The target is dUTP diphosphatase from Mycoplasmatota: MNLTELFDMQKKLDKEIEKKCNTLNPKFTKKEMTLNRTIALMVEAGEFINEVQTFKYWKHNKLINKSNILEEFADLLHFYLTLAYENNVYPEFKPFINEYNDINVQFKELFISISNLMNNTTADNIRKSIEIALGSFVMLGYNYSELYQAYFFKNQKNYKRLYSDY

The starting binder is a nanobody, numbered sequentially along its chain: QVQLVESGGGSAQPGGSLRLSCAVSGSLFGVVAMGWFRQAPGKQRELVARIMRNIGSTNYADSVKGRFTISRDNGWNTVYLQSNSLKPEDSAVYYCNVLKFSGDLDDFVNYWGQGTQVTVSS

Structure prediction before any mutation:
Amino acid sequence: MNLTELFDMQKKLDKEIEKKCNTLNPKFTKKEMTLNRTIALMVEAGEFINEVQTFKYWKHNKLINKSNILEEFADLLHFYLTLAYENNVYPEFKPFINEYNDINVQFKELFISISNLMNNTTADNIRKSIEIALGSFVMLGYNYSELYQAYFFKNQKNYKRLYSDY
Amino acid sequence: QVQLVESGGGSAQPGGSLRLSCAVSGSLFGVVAMGWFRQAPGKQRELVARIMRNIGSTNYADSVKGRFTISRDNGWNTVYLQSNSLKPEDSAVYYCNVLKFSGDLDDFVNYWGQGTQVTVSS
């Protein structure tokens, strides 16, 4: 799965964010920004998993909203793309599916991988975590066209927020 | 590899019912969905119903909503299509489908059965 186009879209957005923020007090070093982005990854992974709802053993009526799942995955992907291009991760990925083909086991591996990259933010740890996240996406039966459209929609929302001064 | 064998097709009168079954054998690793498609003479193959393995959600063509129900056994070795309130426009060859993630590519692979004929008299 090649994400070169998404890397380029994210680089452009981040450059515009940087321009806008440089008219404000700079607050964070690169190291602090990396930490903040890895925390955001953990939060967004939880929000994504919460929309998939497969862990909610107490619920009998799970109302699945595909648009919400795709939006939360795009939020997660946003932080992954910034970490990836900043750490020179090659933009070709092979989605990883756990040997049990179990979505909740996949989500466990996703959380572990984010914890590992939070503790040690290397290109290899970023790649492994992205491949597990993409594995989750394909295990849900979603394809690259759906990934691209969800990311594009979120990218446009981020530009709108940037210029509306949220 | 995955092998698919449909059964339960045949003739029905308008308003009648048929239950289609698909026996699924082989490796289910990477299977993300199972479903039913149909093809009438001179038309393209169309989705009828799909069930997602991991979420369990279903998707139906608008033309069959409320009349058709997809289901499966616990082991995903059989997928069913309960077809109620049949109409002449439901006449087609019905194909069982399995969607499987290909381990070496970003793409999914479709597996198809040989099809079973459903004929609803006019």

All structures and binding outcomes here come from computation, not measurement.

The binder's Phe101, in CDR3, rests against the target's Pro95, Ile97 and Val138. Following F101Y, how does it compare with the starting design? It is predicted to bind far better, and becomes the incumbent, the best design so far. Tyr101 keeps Pro95 and Val138 but loses Ile97, and its hydroxyl makes no evident hydrogen bond to the target. The contacts do not explain the gain.

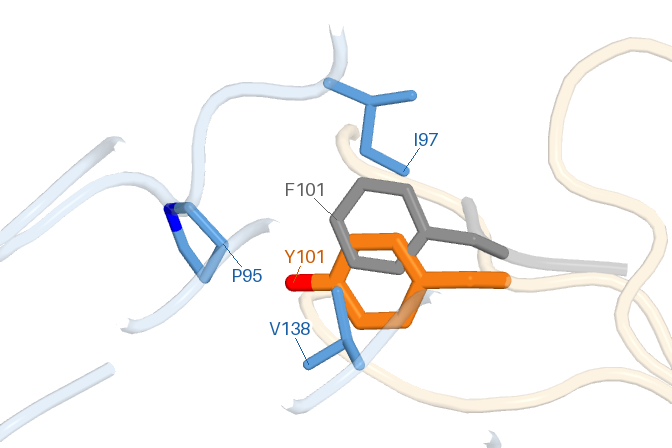
F101Y beside the target's Pro95, Ile97 and Val138, with the old side chain gray, the new one orange and target residues blue. In every panel, a dashed line is a polar contact in that particular model; the text follows the consensus of the predictions, so the two can differ.

In CDR1, the binder's Phe29 lies against the target's Ile97 and Glu99. If we introduce F29I, should we expect an improvement? No meaningful change is expected, so the incumbent stays. Ile29 reaches only Glu99, while the backbone at binder Leu28 and Val31 gains hydrogen bonds to target Asn101. Loss and gain may cancel.

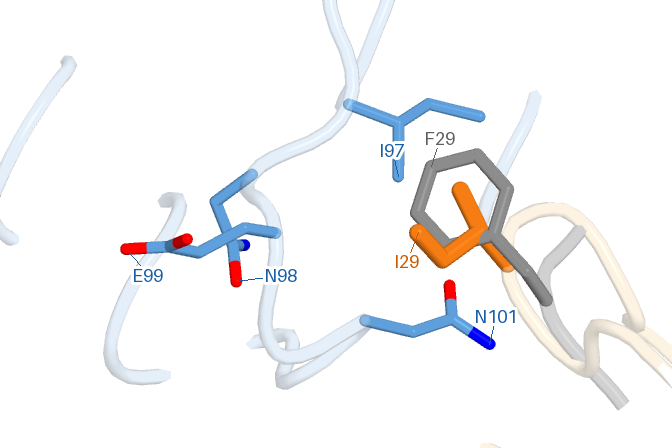
F29I with the target's Ile97, Asn98, Glu99 and Asn101.

The binder's Asn54, in CDR2, touches target Ile103 and hydrogen-bonds to the backbone of Met139. Its Phe108, in CDR3, covers target Val138, Gly141, Tyr142 and Asn143. Is N54Q+F108H worth making? Probably, yes: a gain in binding is predicted, and both swaps carry forward. The longer Gln54 bonds to the target backbone at Asn101 and Ile103 instead, while lying against Ile103 and Met139. His108 gives up Asn143 but bonds to the backbone of Val138. Both seem to suit a surface with exposed backbone, though neither can be credited alone.

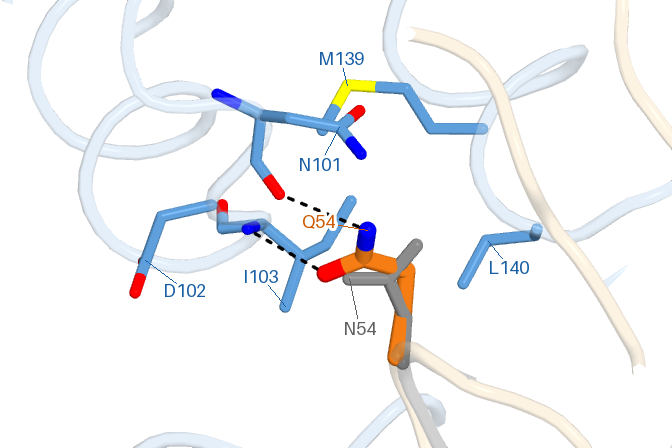
N54Q with the target's Asn101, Asp102, Ile103, Met139 and Leu140.

The binder's Asp106, in CDR3, touches target Met1 and bonds to its backbone, near the like-charged Glu92. Binder His108 holds target Val138, Gly141 and Tyr142. After D106G+H108D, how does binding compare with the incumbent's? It is predicted to be far worse, and the pair is dropped. Neither new residue keeps a stable contact. Glycine has no side chain to offer Met1, and a short, charged aspartate is probably a poor substitute for a ring.

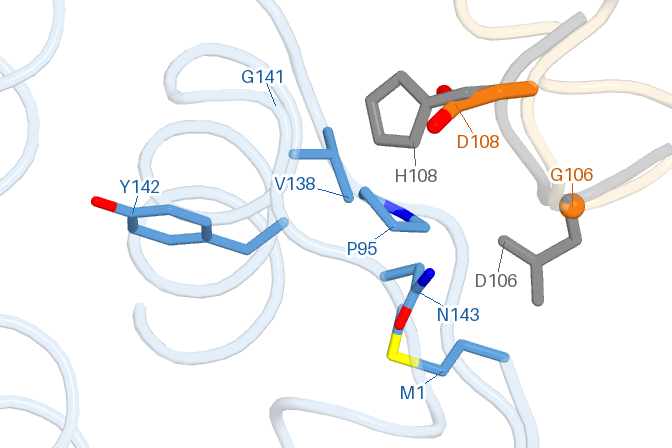
D106G+H108D with the target's Met1, Val138, Gly141, Tyr142 and Asn143.

The binder's Phe29 still touches target Ile97 and Glu99. If we introduce F29I now, alongside Gln54 and His108, should binding improve? Yes, improvement is expected, and this becomes the incumbent. Ile29 keeps both neighbors, and binder Arg53 and the backbone of Gly30 and Val31 gain hydrogen bonds to target Asn101. The smaller side chain may let CDR1 settle closer. The same swap was neutral earlier, so its value appears to depend on the rest of the binder.

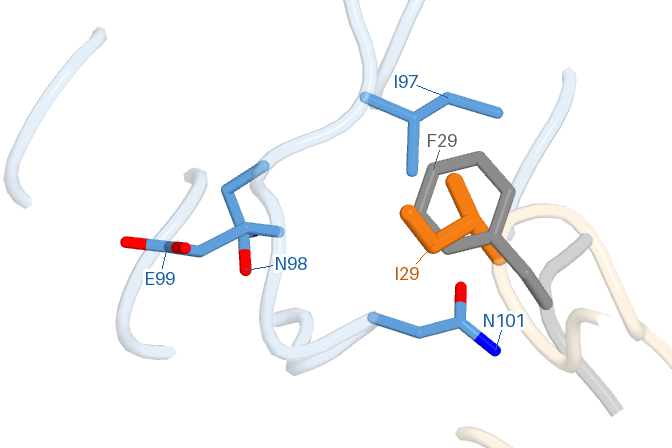
F29I among the target's Ile97, Asn98, Glu99 and Asn101.

With binder Ile29 against target Ile97 and Glu99, is I29L worthwhile? Not for binding, as little change is expected, and isoleucine stays. Leucine keeps the same partners. Binder Arg53 gains contact with target Asn101 while Gly30 loses its bond there. The exact branching at position 29 seems to matter little.

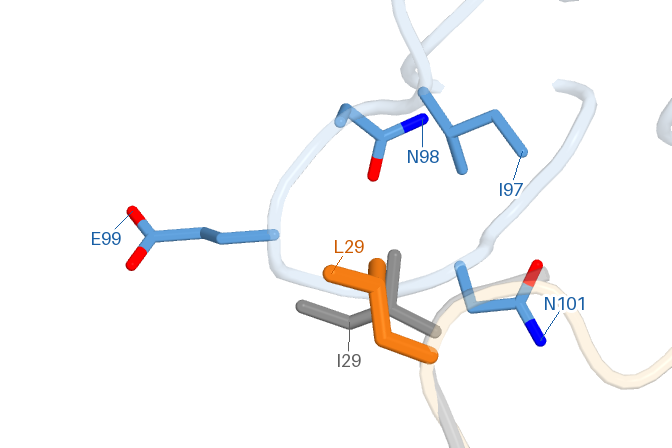
I29L with the target's Ile97, Asn98, Glu99 and Asn101.

The binder's Gly30 bonds through its backbone to target Asn101, and its Tyr101 covers target Pro95, Ile97 and Val138. How does G30A+Y101S compare with the incumbent? Predicted binding is far weaker, so the pair is discarded. Ala30 only grazes Asn101, and Ser101 only grazes Val138. Binder Ile29 loses its partners and Arg53 its bond, despite new contacts from Ile55 and Asp106. Serine is probably too small for the hydrophobic patch, and alanine may disturb CDR1, but this step cannot separate the two.

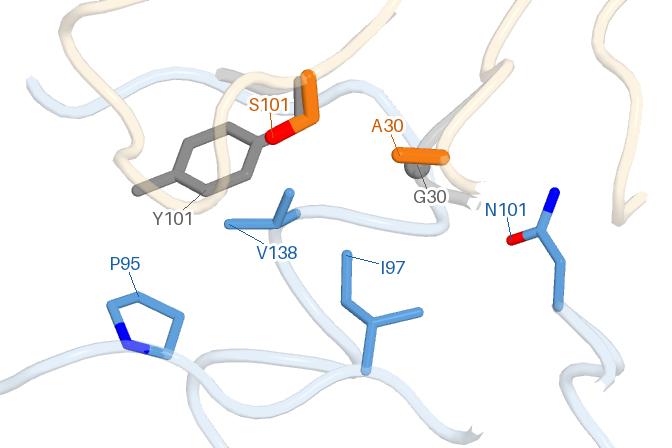
G30A+Y101S with the target's Pro95, Ile97, Asn101 and Val138.

The binder's Val32, in CDR1, sits against target Met139 and Gly141, and its His108 bonds to the backbone of target Val138. Should we expect V32N+H108Y to help? No, a decline is predicted, and the incumbent stands. Asn32 trades its nonpolar contacts for a bond to the Met139 backbone. Tyr108 keeps histidine's contacts and adds a bond to the Tyr142 backbone, while binder Tyr101 loses target Ile97. The added hydrogen bonds may not repay the lost hydrophobic contact.

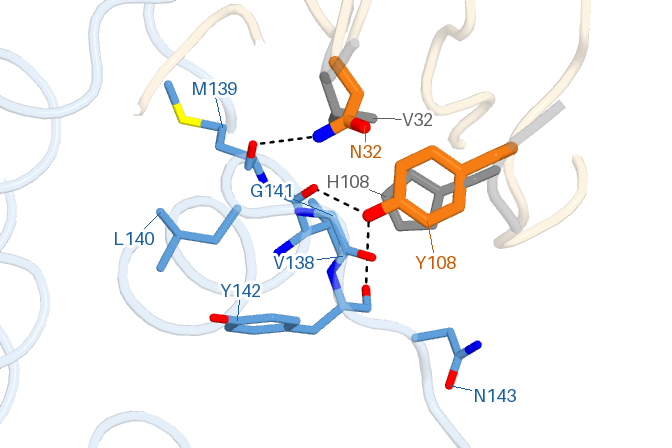
V32N+H108Y with the target's Val138, Met139, Gly141 and Tyr142.

Binder Tyr101 spans target Pro95, Ile97 and Val138, and binder His108 meets Val138, Gly141 and Tyr142. Is Y101H+H108L worth a try? Probably not: binding is predicted to fall steeply, so neither swap is kept. His101 bonds to the Val138 backbone but leaves Pro95 and Ile97, and Leu108 merely brushes Gly141. Binder Leu105 takes up Pro95 and Ile97, but Gly30 and Asp106 lose their bonds. The new side chains probably cover this surface less well than the rings they replace.

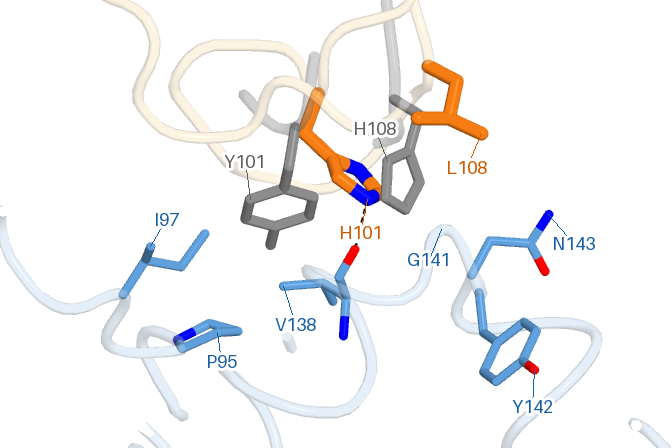
Y101H+H108L with the target's Pro95, Ile97, Val138, Gly141 and Tyr142.

The binder's Leu28, in CDR1, bonds through its backbone to target Asn101, and its Val32 touches target Met139 and Gly141. Where does L28S+V32L stand against the incumbent? It is predicted to bind far worse and is set aside. Ser28 keeps the backbone bond, while Leu32 shifts to Val138 and Met139. Binder Leu105 gains contacts, but Gly30 and Arg53 lose their bonds to Asn101 and Ile29 loses Ile97. The bulkier leucine may displace CDR1, although serine could share the blame.

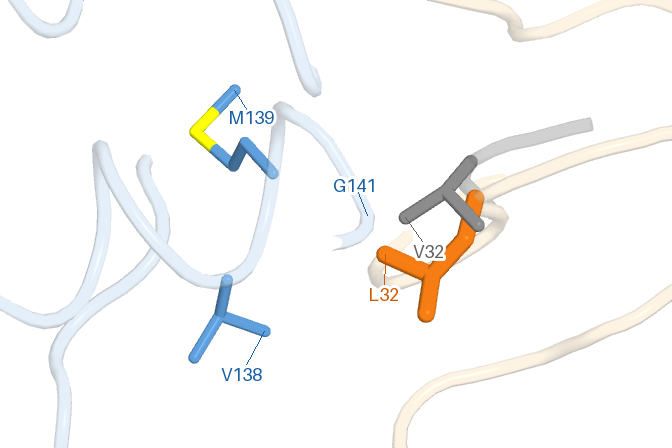
V32L with the target's Val138, Met139 and Gly141.

Binder Tyr101 lies across target Pro95, Ile97 and Val138. If we introduce Y101P, should the binder improve? No, a large decline is expected, and tyrosine stays. Proline touches only Val138. Binder Leu105 and Asp106 find new contacts, but Ile29 and Gly30 lose theirs. Proline lacks the aromatic ring's reach and constrains the backbone, which may reshape CDR3 and unsettle CDR1.

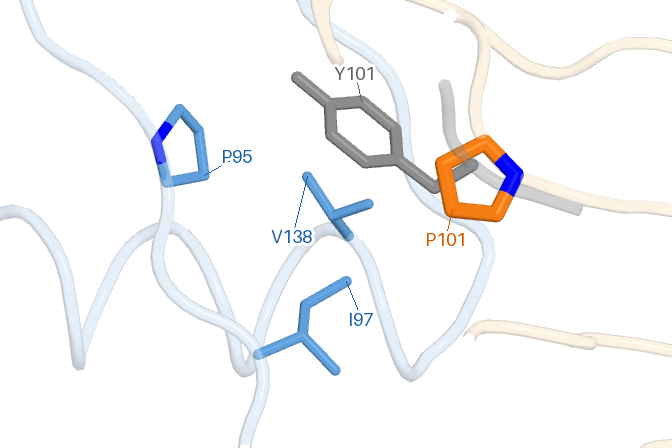
Y101P with the target's Pro95, Ile97 and Val138.

Binder Leu28 offers its backbone to target Asn101, and binder Ile29 touches target Ile97 and Glu99. Would L28N+I29V pay off? Not in binding, which is predicted to stay about the same, so the incumbent remains. Both positions keep their contacts. Binder Gly30 loses its bond, while Arg53 gains one to the backbone of target Tyr100. A backbone contact at position 28 plausibly tolerates another side chain, and valine seems large enough at 29.

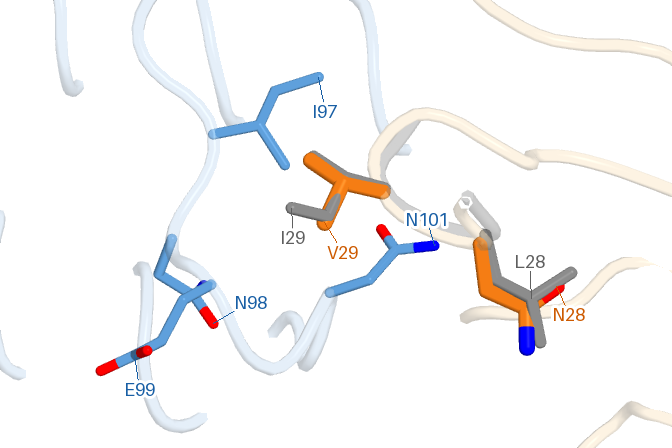
L28N+I29V with the target's Ile97, Asn98, Glu99 and Asn101.

The binder's Ile55, in CDR2, nestles against target Ile64 and Leu140, while its Tyr101 covers target Pro95, Ile97 and Val138. Following I55L+Y101Q, how does binding compare? It is predicted to be far worse than the incumbent's, and the pair is dropped. Leu55 keeps both partners, but Gln101 retains only Val138, and binder Gly30, Asp106 and His108 lose hydrogen bonds. Losing the ring is the likelier cause, though I55L is not tested alone.

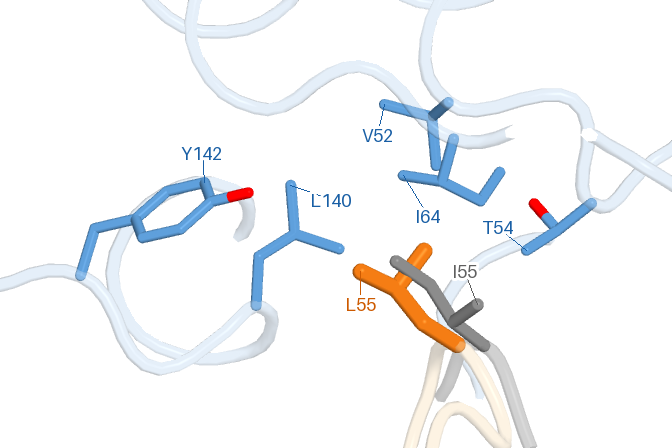
I55L with the target's Val52, Thr54, Ile64, Leu140 and Tyr142.

Binder Gly30 meets target Asn101 through a backbone hydrogen bond. Should we expect G30H to improve matters? No, weaker binding is predicted, and glycine stays. His30 touches target Ile97, but the bond is gone, as are binder Leu28's bond and Ile29's contacts. The loop may need glycine's small size or backbone freedom to lie against the target.

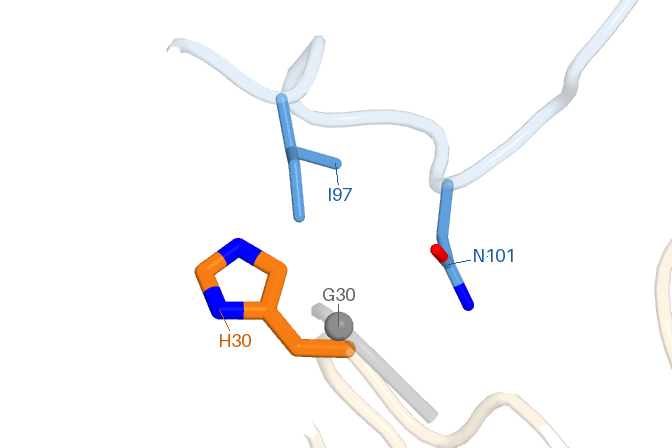
G30H with the target's Ile97 and Asn101.

Binder Asp106 touches target Met1 and bonds to its backbone. Is D106E worth making? Not for binding: no real change is expected, and aspartate is retained. Glu106 keeps the bond but loses the other contact with Met1 and lies near the like-charged target Glu92. Either acid apparently supplies the bond, and the extra length brings no evident benefit.

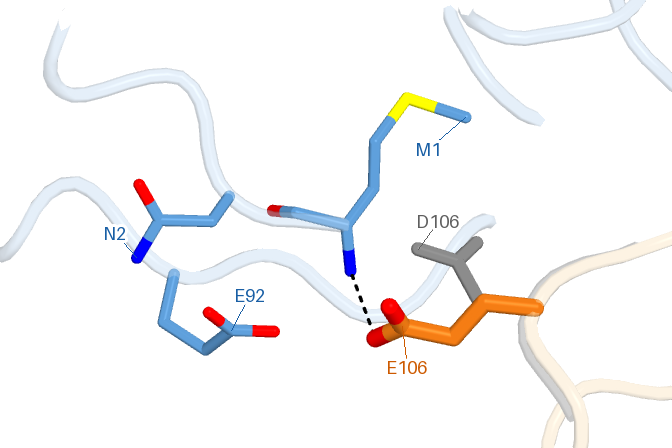
D106E with the target's Met1, Asn2 and Glu92.

Binder Ile29 touches target Ile97 and Glu99, and binder Tyr101 touches Pro95, Ile97 and Val138. How does I29F+Y101F compare with the incumbent? It is predicted to bind far worse, so both reversions are rejected. The phenylalanines keep those partners, and Phe29 also reaches target Asn101, but binder Gly30, Val31 and Arg53 lose their bonds to it. The bulky ring at 29 may obstruct that network. The result also fits the earlier preference for tyrosine at 101, which the contacts still leave unexplained.

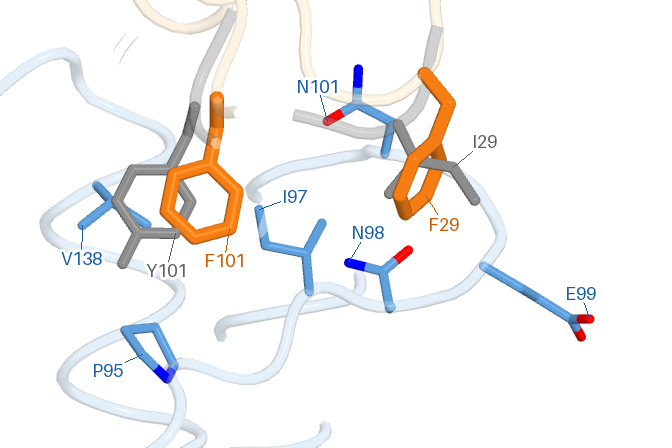
I29F+Y101F with the target's Pro95, Ile97, Glu99, Asn101 and Val138.

Binder Gln54 bonds to target Asn101 and Ile103 and touches Met139, while binder His108 bonds to the backbone of target Val138. If we introduce Q54G+H108F, should we expect a gain? No, a large loss is predicted, and the incumbent holds. Gly54 makes only faint contact. Phe108 covers histidine's patch plus Asn143 but cannot make its side-chain hydrogen bond, and binder Arg53 loses its bond too. Losing these polar anchors probably explains the fall, in unknown shares.

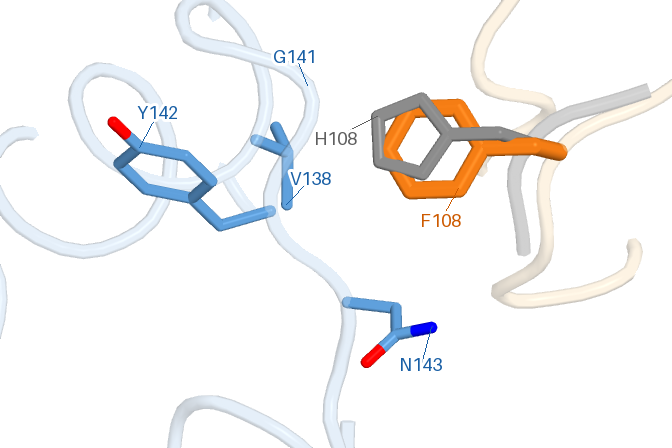
H108F with the target's Val138, Gly141, Tyr142 and Asn143.

Given binder Gly30's backbone bond to target Asn101, is G30R worth it? Probably not: predicted binding drops sharply, and glycine is kept. Arg30 only skims target Ile97 and Asn101, while binder Ile29 loses its contacts and Arg53 its bond. As with alanine and histidine, a side chain here seems to pull the neighboring residue off the target.

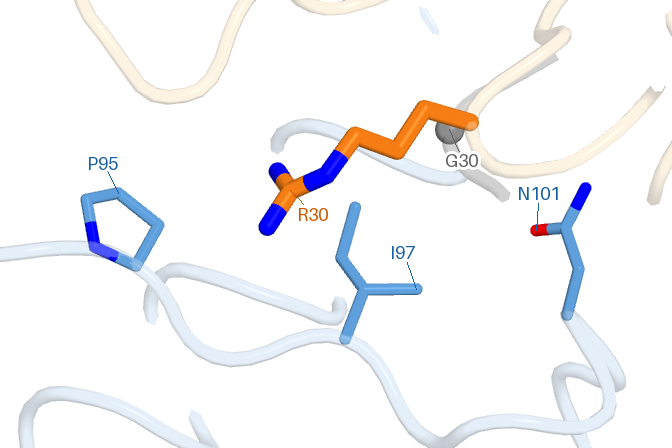
G30R with the target's Pro95, Ile97 and Asn101.

The best design overall carries F29I+N54Q+F101Y+F108H. It has a confidently modelled interface and is predicted to bind far better than the start.

Its sequence is: QVQLVESGGGSAQPGGSLRLSCAVSGSLIGVVAMGWFRQAPGKQRELVARIMRQIGSTNYADSVKGRFTISRDNGWNTVYLQSNSLKPEDSAVYYCNVLKYSGDLDDHVNYWGQGTQVTVSS

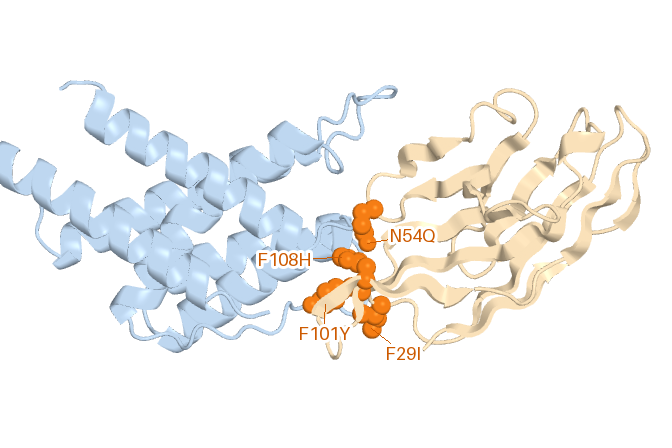
The final complex, with the target pale blue, the binder pale orange and the side chains that differ from the start as orange spheres.

The predictions favor a binder that covers the target's hydrophobic patches and hydrogen-bonds to the loop around its Asn101. Binder position 101 wants tyrosine over target Pro95, Ile97 and Val138, and every design with something else there fares much worse. CDR1 does best with an aliphatic residue at 29 (isoleucine, leucine or valine) and glycine at 30, leaving its backbone free to bond to target Asn101 alongside binder Arg53.

On evidence from paired swaps, the predictions also favor glutamine at 54 to reach the target backbone at Asn101 and Ile103, histidine at 108 to bond to Val138, and a compact valine at 32 against Met139 and Gly141. Binder Ile55 supplies hydrophobic contact with target Ile64 and Leu140, and either acid at 106 serves target Met1. Avoid a side chain at 30, the loss of tyrosine at 101, a return to phenylalanine at 29, and swaps that remove the polar anchors at 54, 106 and 108.